# An antibody Fv against integration host factor subunit alpha

The surface this antibody covers on integration host factor subunit alpha consists of two helical stretches and the short loop between them. It offers exposed leucines, a tyrosine, backbone groups available for hydrogen bonding, and several charged side chains.

Target sequence: MGALTKAEIAERLYEELGLNKREAKELVELFFEEIRQALEHNEQVKLSGFGNFDLRDKRQRPGRNPKTGEEIPITARRVVTFRPGQKLKARVEAYAGTKS

Starting antibody: VH: QVQLQESGPGLVKPSETLSLTCTVSGGSISSKGYNWGWIRQPPGKGLEWIGSIFLGVLTNYNPSLKSRVTISVDTSKNQFSLKMNSMTAADTAVYYCARLYSYRSEKNRDYVIRYFDYWGQGTLVTVSS VL: QSALTQPPSVSGAPGQRVAISCTGSSAFTGGYNDVHWYQQLPRTAPKLLIYGTNKRPSGVPDRFSGSQSGTSASLVITGLQPEDEADYFCQSYDGSLNAQVFGTGTKVTVL

Folding the sequences together gives this model.
């Protein structure tokens, strides 16, 4: 049960696009860097036919240091969520739904 | 037939930024088989590769110029552009845009080889007060 | 710093044979590279003349031929014509720099 990695994606691009290995790796890095930059600037990322990356802000709230018991507020933070698009959901669900 | 045409100012003051555009016709700048590049030639001298771009995002620059060069693409206009900062008299040259064709070496498939199959007609850029 | 070295000039009478060498640094000696050649007529843009060391694009006469051995490549013009008077540049890829590199250029004069 292996996981798909950026290195494996780069290997595929190397084979398909006439790139050398350095260029293929750089292309994968640029793709994810664009996504990181948009999210850092509080921009939603919409990838048609795939899904959306959204930002949600969480408020500061009370908390405690679990090691000391000391009261330490949980600071406000921004989190990233990914919501699969309908096309992606349908493709994933087809494994469970293909009975014929 | 693919055709390339440079446009931009012919005169740039020292320390300022050169901005040139290449308009591509008869083919798509987004084609997977091609890179798009800039070359320059000082008067009476040889050719110097400046850089190239693939798919609007993957750039390769001449190491001697890299710190002051940016190449970009505008796909809606089928154009690519050169910006070169901090111009000096030594940068006076004819500037060409060109298309690069890529293929793999028969002896080592990790080795990608490129040549310039179509060139623009060139535009003279003079750096002078 | 890696440049492809070419003689500054060569000359020949009409009908003769001339050869232009293009010699690379050790970065070109791996045997994986090809050398490409461009013809630049006076006051015009360069035009692809030979690609992949020895292949001619459509419209280039067969009197132009190319070859490569080791660190050196050669462009040969047989049956030299007055219209062949031009500058000729070789070009290859330098893998150590990840850079396209042109030769120093050769002026061909037809006597």
């Amino acid at each position: 049960m292996g996981a798909l990695t950026k290195a494996e994606i780069a290997e595929r691009l190397y084979e398909e696009l006439g790139l050398n290995k350095r260029e293929a790796k750089e292309l994968v890095e640029l793709f994810f860097e664009e996504i990181r930059q948009a999210l850092e600037h509080n921009e939603q990322v919409k990838l048609s036919g795939f899904g959306n990356f959204d930002l949600r802000d969480k408020r500061q709230r009370p908390g405690r240091n679990p090691k000391t018991g000391e009261e330490i507020p949980i600071t406000a933070r921004r989190v990233v969520t990914f919501r699969p698009g309908q096309k992606l959901k349908a493709r994933v669900e087809a494994y469970a739904g293909t009975k014929s | 037939q693919v055709q390339l045409q440079e446009s931009g100012p012919g005169l740039v003051k020292p320390s300022e930024t050169l901005s040139l555009t290449c308009t591509v016709s008869g083919g798509s700048i987004s084609s997977k088989g091609y890179n798009w590049g800039w070359i320059r030639q000082p008067p009476g001298k040889g050719l110097e590769w400046i850089g190239s771009i693939f798919l609007g995002v993957l750039t390769n620059y001449n190491p001697s110029l890299k710190s002051r060069v940016t190449i970009s693409v505008d796909t809606s206009k089928n154009q690519f552009s050169l910006k070169m900062n901090s111009m000096t008299a030594a940068d006076t040259a004819v500037y060409y845009c060109a298309r690069l064709y890529s293929y793999r070496s028969e002896k080592n498939r990790d080795y990608v080889i490129r040549y310039f199959d179509y060139w623009g007609q060139g535009t003279l850029v003079t750096v002078s007060s | 710093q890696s440049a492809l070295t070419q003689p500054p000039s060569v000359s020949g009478a009409p009908g003769q044979r001339v050869a232009i060498s293009c010699t690379g640094s050790s970065a070109f000696t791996g045997g994986y590279n090809d050398v490409h050649w461009y013809q630049q007529l006076p006051r015009t843009a360069p035009k692809l003349l030979i690609y992949g060391t020895n292949k001619r694009p459509s419209g280039v006469p067969d009197r132009f031929s190319g070859s490569q051995s080791g660190t050196s490549a050669s462009l040969v013009i047989t049956g030299l014509q007055p219209e062949d008077e031009a500058d000729y540049f070789c070009q290859s890829y330098d893998g150590s720099l990840n850079a396209q590199v042109f030769g120093t250029g050769t002026k061909v004069t037809v006597l």

All structures and binding effects described here are computed predictions, not laboratory measurements. Antibody residues are marked HC (heavy chain) or LC (light chain), and unmarked residues belong to the target. Numbering runs sequentially along each chain.

In the starting model, HC Lys32, HC Phe54, HC Leu58 and HC Val112 gather around the target's Leu17 and Leu19. The third heavy-chain binding loop, CDR-H3, makes hydrogen bonds around Tyr14 and a salt bridge to Glu23. Each variant is built on the best design so far and compared with it.

## HC Gly33Lys, Val57Ile and Arg109Pro

Against the starting design, this variant wins on predicted affinity. In CDR-H2, HC Val57 only grazes Leu27 and Leu30, whereas isoleucine, one carbon larger, settles against Leu30 and Glu34. HC Pro109 gives up the arginine's backbone hydrogen bond to Tyr14, while HC Arg104 gains one to the backbone of Leu17. HC position 33 has no lasting target contact before or after.

Better packing by the isoleucine is a plausible explanation, though the three effects cannot be separated. All three mutations are carried forward.

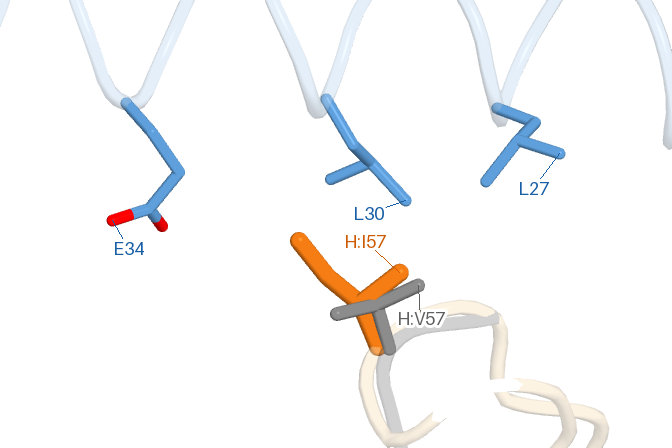
HC Val57Ile beside Leu27, Leu30 and Glu34, with the old side chain gray, the new one orange and target residues blue. Here and below, any dashes link polar atoms that lie close in one sampled model; only those that persist from model to model count as bonds in the text.

## HC Ser31Ala, Asn60Thr, Arg104Lys and Pro109Gly

With these four mutations, the target is expected to find the antibody a much looser partner. The model cannot place the variant reliably, so only the old contacts can guide us. HC Asn60 hydrogen-bonds to Arg22 and Glu23, and HC Arg104 to the backbone of Tyr14, Leu17 and Leu19. HC Pro109 brushes Tyr14, and HC Ser31 has no steady contact. Threonine may fall short of the asparagine's partners, and glycine may loosen CDR-H3, but no single cause is established.

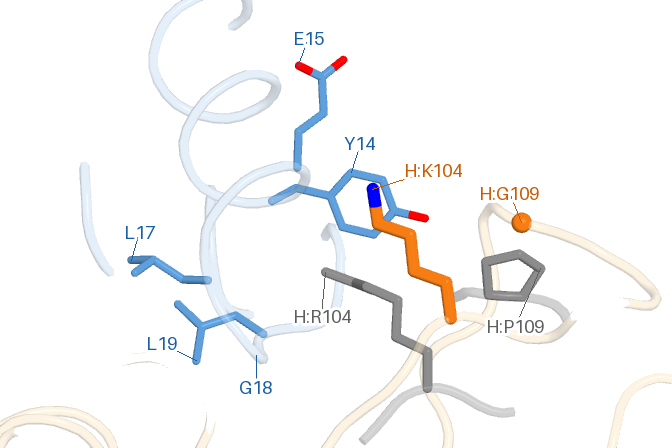
HC Arg104Lys and Pro109Gly with target residues Tyr14, Glu15, Leu17, Gly18 and Leu19.

## HC Phe54Val, Leu58Met, Asn60Ser and Pro109Ser

In this antibody, the combination sharply reduces predicted binding and leaves no dependable pose. HC Phe54 ordinarily covers Leu17 and Leu19, while HC Leu58 lies against Leu19, Glu23 and Glu26. Valine offers much less surface than an aromatic ring, and methionine is more flexible than leucine, so this hydrophobic cluster may fit less snugly. The serines also shorten a hydrogen-bonding side chain and remove a proline's restraint.

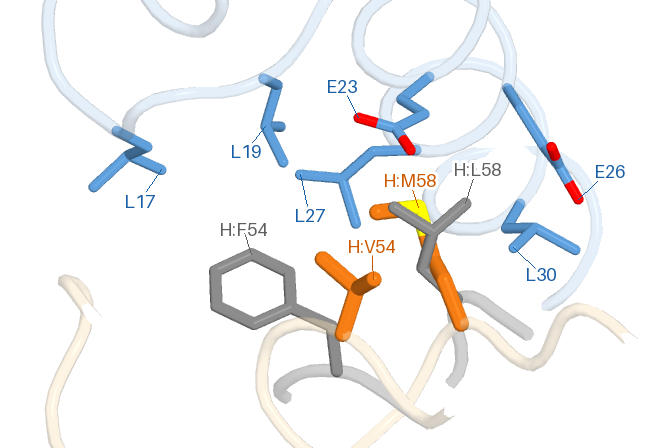
HC Leu58Met and Phe54Val with Leu17, Leu19, Glu23, Glu26, Leu27 and Leu30.

## HC Phe54Asp, Asp110Ser and Arg114Lys

If tested, this variant should come out far behind the best design so far, and its placement is uncertain. Aspartate puts a charge where HC Phe54 meets two leucines, which is usually costly. In the parent, HC Asp110 rests on Lys21 and hydrogen-bonds to its backbone, while HC Arg114 engages both Glu23 and the Gly18 backbone. Serine has less reach, and lysine keeps the positive charge but lacks arginine's broad, forked tip. Any of these could contribute.

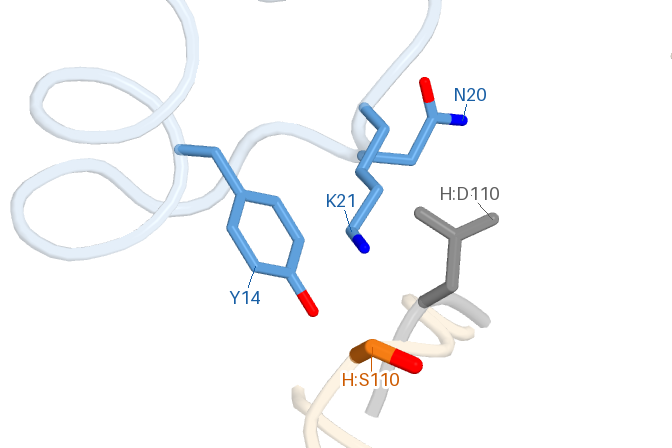
HC Asp110Ser near Tyr14, Asn20 and Lys21.

## HC Thr59Asn, Ser102His and Asp110Pro

This variant's affinity is estimated to be far lower than that of the best design so far, with no clear binding arrangement. HC Thr59 and HC Ser102 make only glancing contact with Glu26 and Gly18, respectively. Light contact need not mean spare room, and histidine may crowd the target's loop. Proline at HC position 110 removes the carboxylate beside Lys21 and creates two consecutive prolines, possibly reshaping CDR-H3.

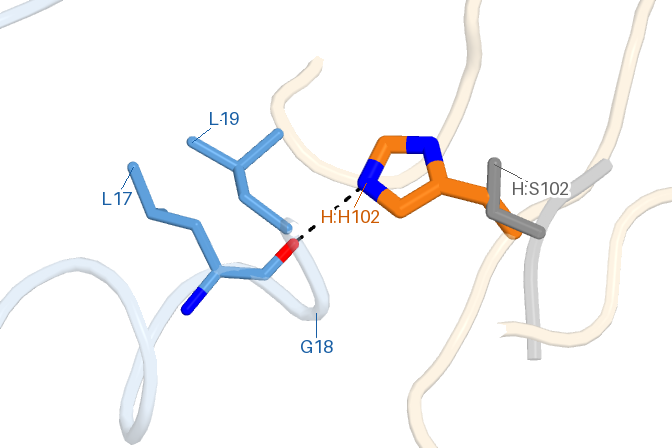
HC Ser102His beside Leu17, Gly18 and Leu19.

## HC Ile57Lys, Asp110Asn and Arg114Gly

According to the prediction, these mutations make the antibody much worse at holding the target, and no trustworthy pose emerges. Lysine might seem a good match for Glu34, but it replaces a branched hydrocarbon that also covers Leu30. Asparagine neutralizes HC Asp110, and glycine removes the side chain that pairs with Glu23. With three interface sites disturbed, the blame cannot be divided.

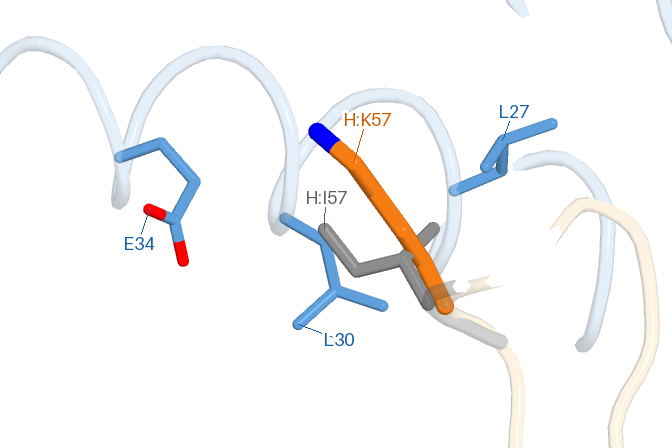
HC Ile57Lys with Leu27, Leu30 and Glu34, shown with the variant laid onto the earlier design's pose.

## HC Arg104Lys

Against the best design so far, HC Arg104Lys wins on predicted affinity. Like arginine, lysine lies against Tyr14 and hydrogen-bonds to the backbone of Tyr14 and Leu19. It drops the bond to Leu17, while HC Asp110 gains a backbone hydrogen bond to Tyr14.

The smaller charged tip may still satisfy the target's carbonyls while letting CDR-H3 settle better. This mutation also appeared in an earlier losing combination, which shows how a group can conceal a useful member. HC Lys104 is carried forward.

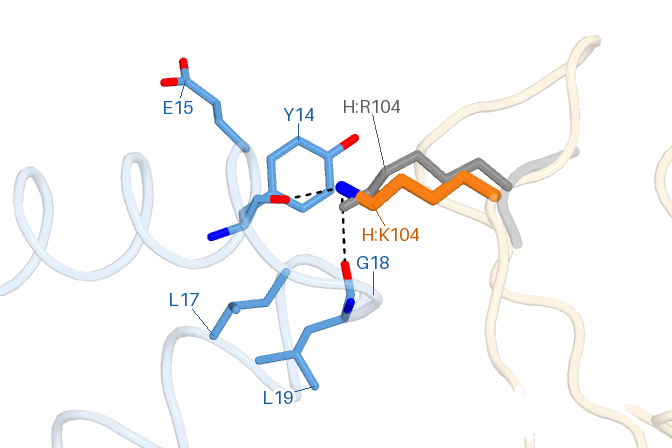
HC Arg104Lys with Tyr14, Glu15, Leu17, Gly18 and Leu19.

## HC Leu55Val, Asn60Asp, Val112Tyr and Arg114Lys

Once these changes are engineered in, the target should find the antibody a far looser partner, and the model settles on no convincing pose. HC Asn60 hydrogen-bonds to Glu23, so aspartate would bring two negative charges together. HC Val112 fits against Gly18, Leu19 and Asn20, where tyrosine may be too bulky. The variant also alters the salt bridge from HC Arg114 and trims HC Leu55, which just reaches Leu27.

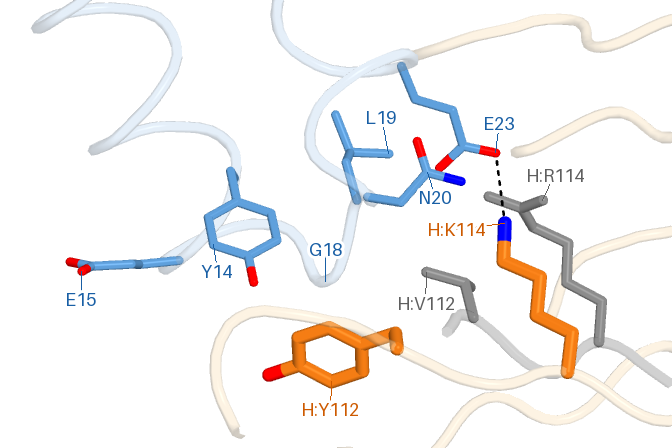
HC Val112Tyr and Arg114Lys with Tyr14, Glu15, Gly18, Leu19, Asn20 and Glu23.

## HC Phe54Asn, Leu55Ile and Leu58Tyr

Together, these CDR-H2 mutations greatly reduce modelled binding, and the antibody's position becomes uncertain. Asparagine is a small, polar substitute for the ring covering Leu17 and Leu19. Tyrosine may not fit where HC Leu58 sits among Leu19, Glu23 and Glu26. The change at HC position 55 looks milder, although its separate effect is unknown.

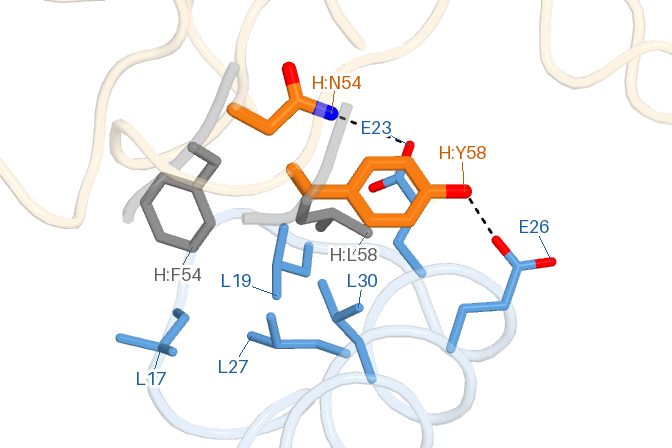
HC Leu58Tyr and Phe54Asn with Leu17, Leu19, Glu23, Glu26, Leu27 and Leu30.

## LC Phe28Asn

If LC Phe28Asn is tested, it is expected to finish far behind the best design so far. Neither side chain at this CDR-L1 position makes steady contact with the target, yet the heavy chain's contacts shift. HC Lys104 loses its bond to the Leu19 backbone. HC Asp110 loses its bonds to the Lys21 backbone and from its own backbone to Tyr14, gaining a different bond to Tyr14. The phenylalanine may support the binding loops indirectly, but the contacts do not reveal how.

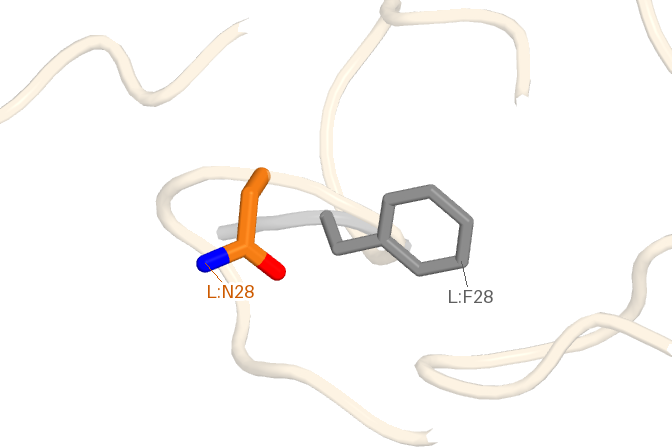
LC Phe28Asn, with no target residue close enough to be drawn.

## HC Ile57Val, Lys104Arg and Pro109Arg with LC Tyr93His

The estimated affinity of this variant is lower than that of the best design so far. The heavy-chain mutations restore three starting residues. HC Val57 again merely skims Leu27 and Leu30, and HC Arg104 recovers its bond to Leu17. HC Arg109 keeps the backbone bond to Tyr14 that the proline makes in the current parent. LC position 93 has no steady target contact in either form, while LC Asn98 gains a bond to Glu23.

Extra hydrogen bonds evidently do not guarantee a better prediction. The loss is consistent with the earlier preference for HC Lys104 and with weaker packing on Leu30.

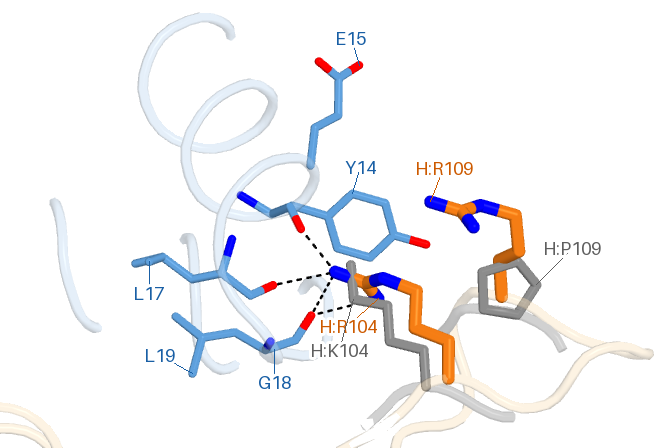
HC Lys104Arg and Pro109Arg with Tyr14, Glu15, Leu17, Gly18 and Leu19.

## LC Tyr32Phe

By the prediction, LC Tyr32Phe makes the antibody worse at holding the target. It removes only a hydroxyl, from a CDR-L1 residue with no lasting target contact. Even so, HC Lys104 loses its bond to the Leu19 backbone, and HC Asp110 its backbone bond to Tyr14. An indirect effect on CDR-H3 in this design is possible, but the mechanism is unclear.

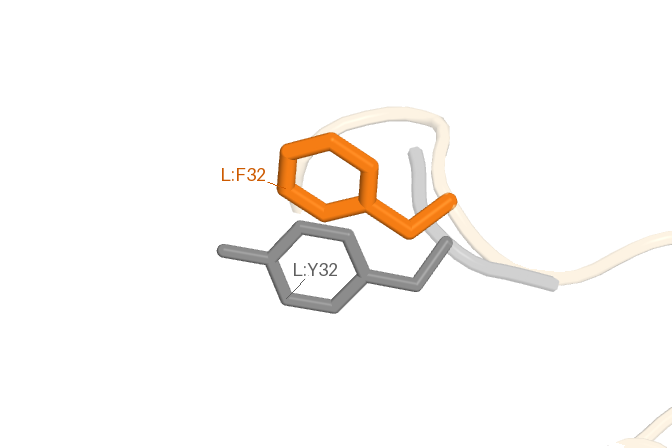
LC Tyr32Phe, with no target residue near enough to appear.

## LC Thr29Ser

Against the best design so far, LC Thr29Ser roughly ties on predicted affinity. Serine keeps the hydroxyl and drops a methyl group, and neither residue engages the target. This CDR-L1 position seems to tolerate the small change, which is not carried forward.

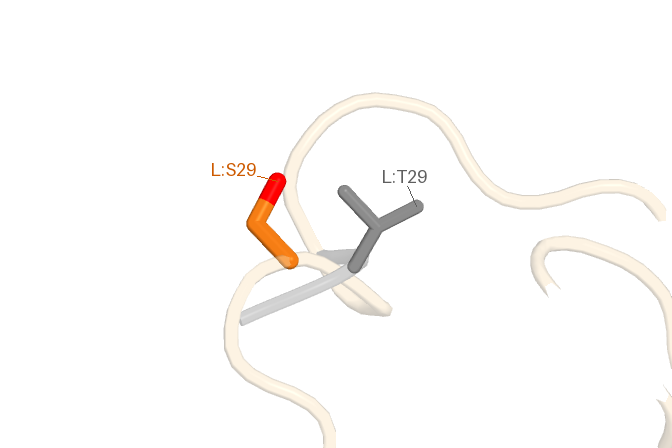
LC Thr29Ser, with no target residue within drawing range.

## HC Leu55Arg, Ser102Ala, Asp110Ser and Val112Asn

The target is predicted to find this variant a much looser partner, with no reliable pose. Arginine introduces a large, charged group near Leu27, and alanine removes a hydroxyl near Gly18. Serine may not sustain the contacts of HC Asp110 with Tyr14 and Lys21. Asparagine makes HC position 112 polar where valine rests on Leu19 and its neighbors. The grip on the target's loop may therefore weaken at several points.

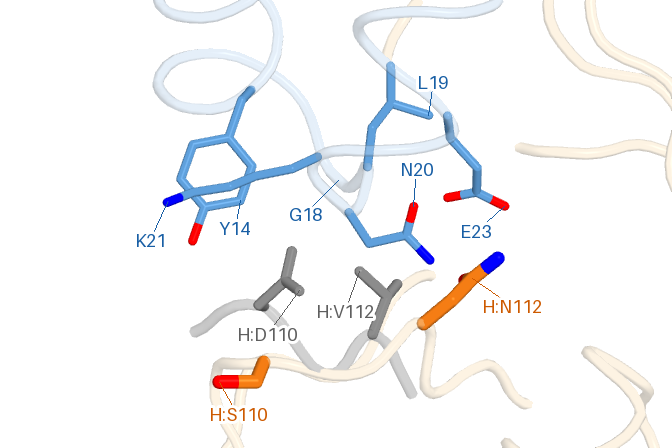
HC Val112Asn and Asp110Ser with Tyr14, Gly18, Leu19, Asn20, Lys21 and Glu23, with the variant superimposed on the earlier design's pose.

## HC Asn60Thr, Lys104Arg and Pro109Gly with LC Thr29Ser

In this antibody, the set markedly reduces computed binding and leaves the pose unresolved. LC Thr29Ser is about neutral alone, and arginine at HC position 104 supports a pose in earlier designs. Suspicion therefore falls on HC Asn60Thr and HC Pro109Gly, which also occurred together in an earlier large loss. They could disturb the bonds to Glu23 and Tyr14, respectively, but neither is tested alone.

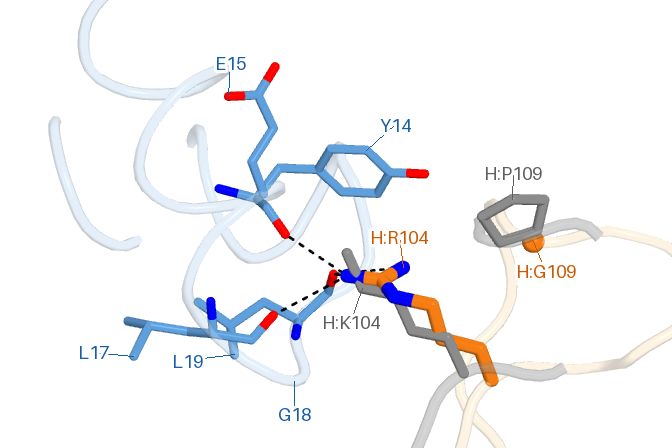
HC Lys104Arg and Pro109Gly near Tyr14, Glu15, Leu17, Gly18 and Leu19.

## HC Arg114Ile

Put to the test, HC Arg114Ile should fall far behind the best design so far. This one change is enough to leave the model without a credible pose. Isoleucine can form neither the salt bridge to Glu23 nor the side-chain hydrogen bond to the Gly18 backbone. Together with the losing combinations containing lysine or glycine here, this suggests that arginine's charge, reach and multiple hydrogen-bond donors suit the site.

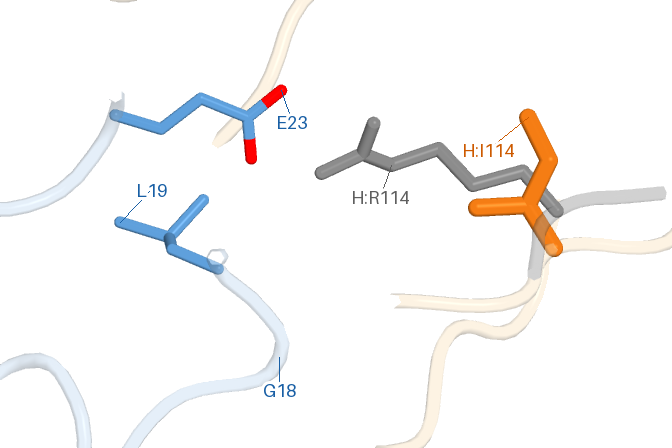
HC Arg114Ile beside Gly18, Leu19 and Glu23.

## HC Ile57Leu, Leu58Val, Asn60Gln and Lys104Arg

This variant's affinity is estimated to be much lower than that of the best design so far, and its placement is unreliable. Each substitution preserves chemical class but alters shape. Leucine branches differently beside Leu30, valine has less reach toward Leu19, and glutamine extends the amide that meets Glu23. HC position 104 also returns to the less favored arginine. Several small mismatches may add up.

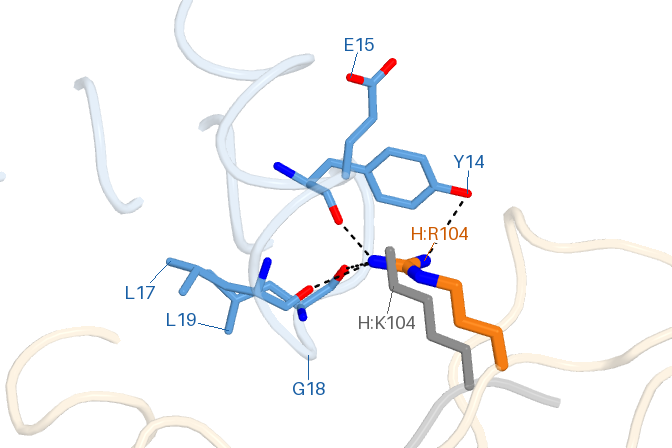
HC Lys104Arg with Tyr14, Glu15, Leu17, Gly18 and Leu19.

## HC Asn35Phe with LC Tyr32Phe, Tyr93His and Gly95Thr

According to the prediction, these mutations make the antibody better at holding the target. In CDR-H1, HC Asn35 has no steady target contact, but phenylalanine reaches Leu19 and joins the hydrophobic cluster around it. None of the three light-chain positions makes lasting target contact before or after.

CDR-H3 adjusts too. HC Ser102 gains a bond to the Gly18 backbone, and HC Lys104 trades the Leu19 backbone for that of Leu17. HC Asp110 exchanges its two backbone-involving bonds for a different bond to Tyr14. Similar losses accompanied poorer light-chain variants, so those bonds alone cannot explain the outcomes.

The new ring is an attractive explanation, especially as LC Tyr32Phe loses on its own, but no variant isolates it. All four mutations are kept.

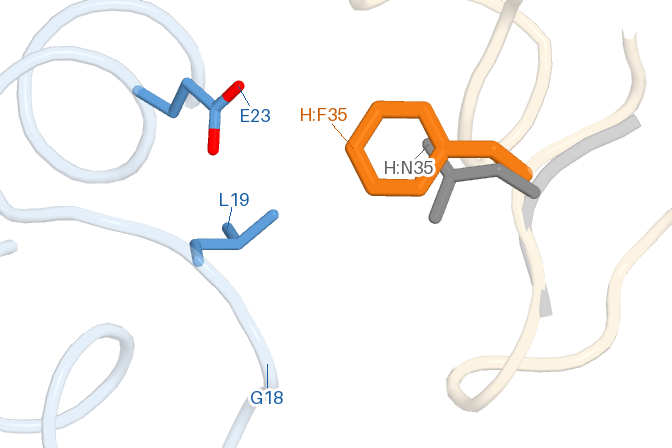
HC Asn35Phe beside Gly18, Leu19 and Glu23.

## The resulting design

The overall best design carries HC Gly33Lys, Asn35Phe, Val57Ile, Arg104Lys and Arg109Pro, plus LC Tyr32Phe, Tyr93His and Gly95Thr. Its predicted binding is far better than that of the starting antibody, although confidence in the modelled interface is only moderate.

Final antibody: VH: QVQLQESGPGLVKPSETLSLTCTVSGGSISSKKYFWGWIRQPPGKGLEWIGSIFLGILTNYNPSLKSRVTISVDTSKNQFSLKMNSMTAADTAVYYCARLYSYKSEKNPDYVIRYFDYWGQGTLVTVSS VL: QSALTQPPSVSGAPGQRVAISCTGSSAFTGGFNDVHWYQQLPRTAPKLLIYGTNKRPSGVPDRFSGSQSGTSASLVITGLQPEDEADYFCQSHDTSLNAQVFGTGTKVTVL

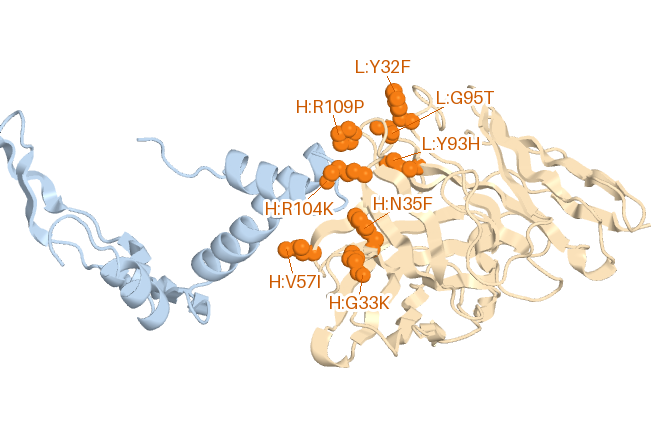
The whole final complex, with the target pale blue, the antibody pale orange and side chains that differ from the start shown as orange spheres.

## What this target wants from a binder

The predictions favor close hydrophobic packing around the target's leucines. HC Phe54 covers Leu17 and Leu19, with HC Phe35, HC Leu58 and HC Val112 also surrounding Leu19, and HC Ile57 extends the contact to Leu30. These preferences come from groups of mutations, so each is individually tentative.

Around that patch, the models favor precisely placed polar groups. The clearest evidence supports arginine at HC position 114, which meets Glu23 and the Gly18 backbone, and lysine at HC position 104, beside Tyr14. HC Asn60 and LC Asn98 also offer amides to Glu23, the small HC Ser102 bonds to Gly18, and HC Pro109 and HC Asp110 engage Tyr14.

The predictions argue against removing the positive partner of Glu23, and more tentatively against placing an acid beside it, putting polar groups on the leucine patch or enlarging side chains that already fit. They also favor keeping LC Phe28, which matters in the models despite making no steady contact with the target.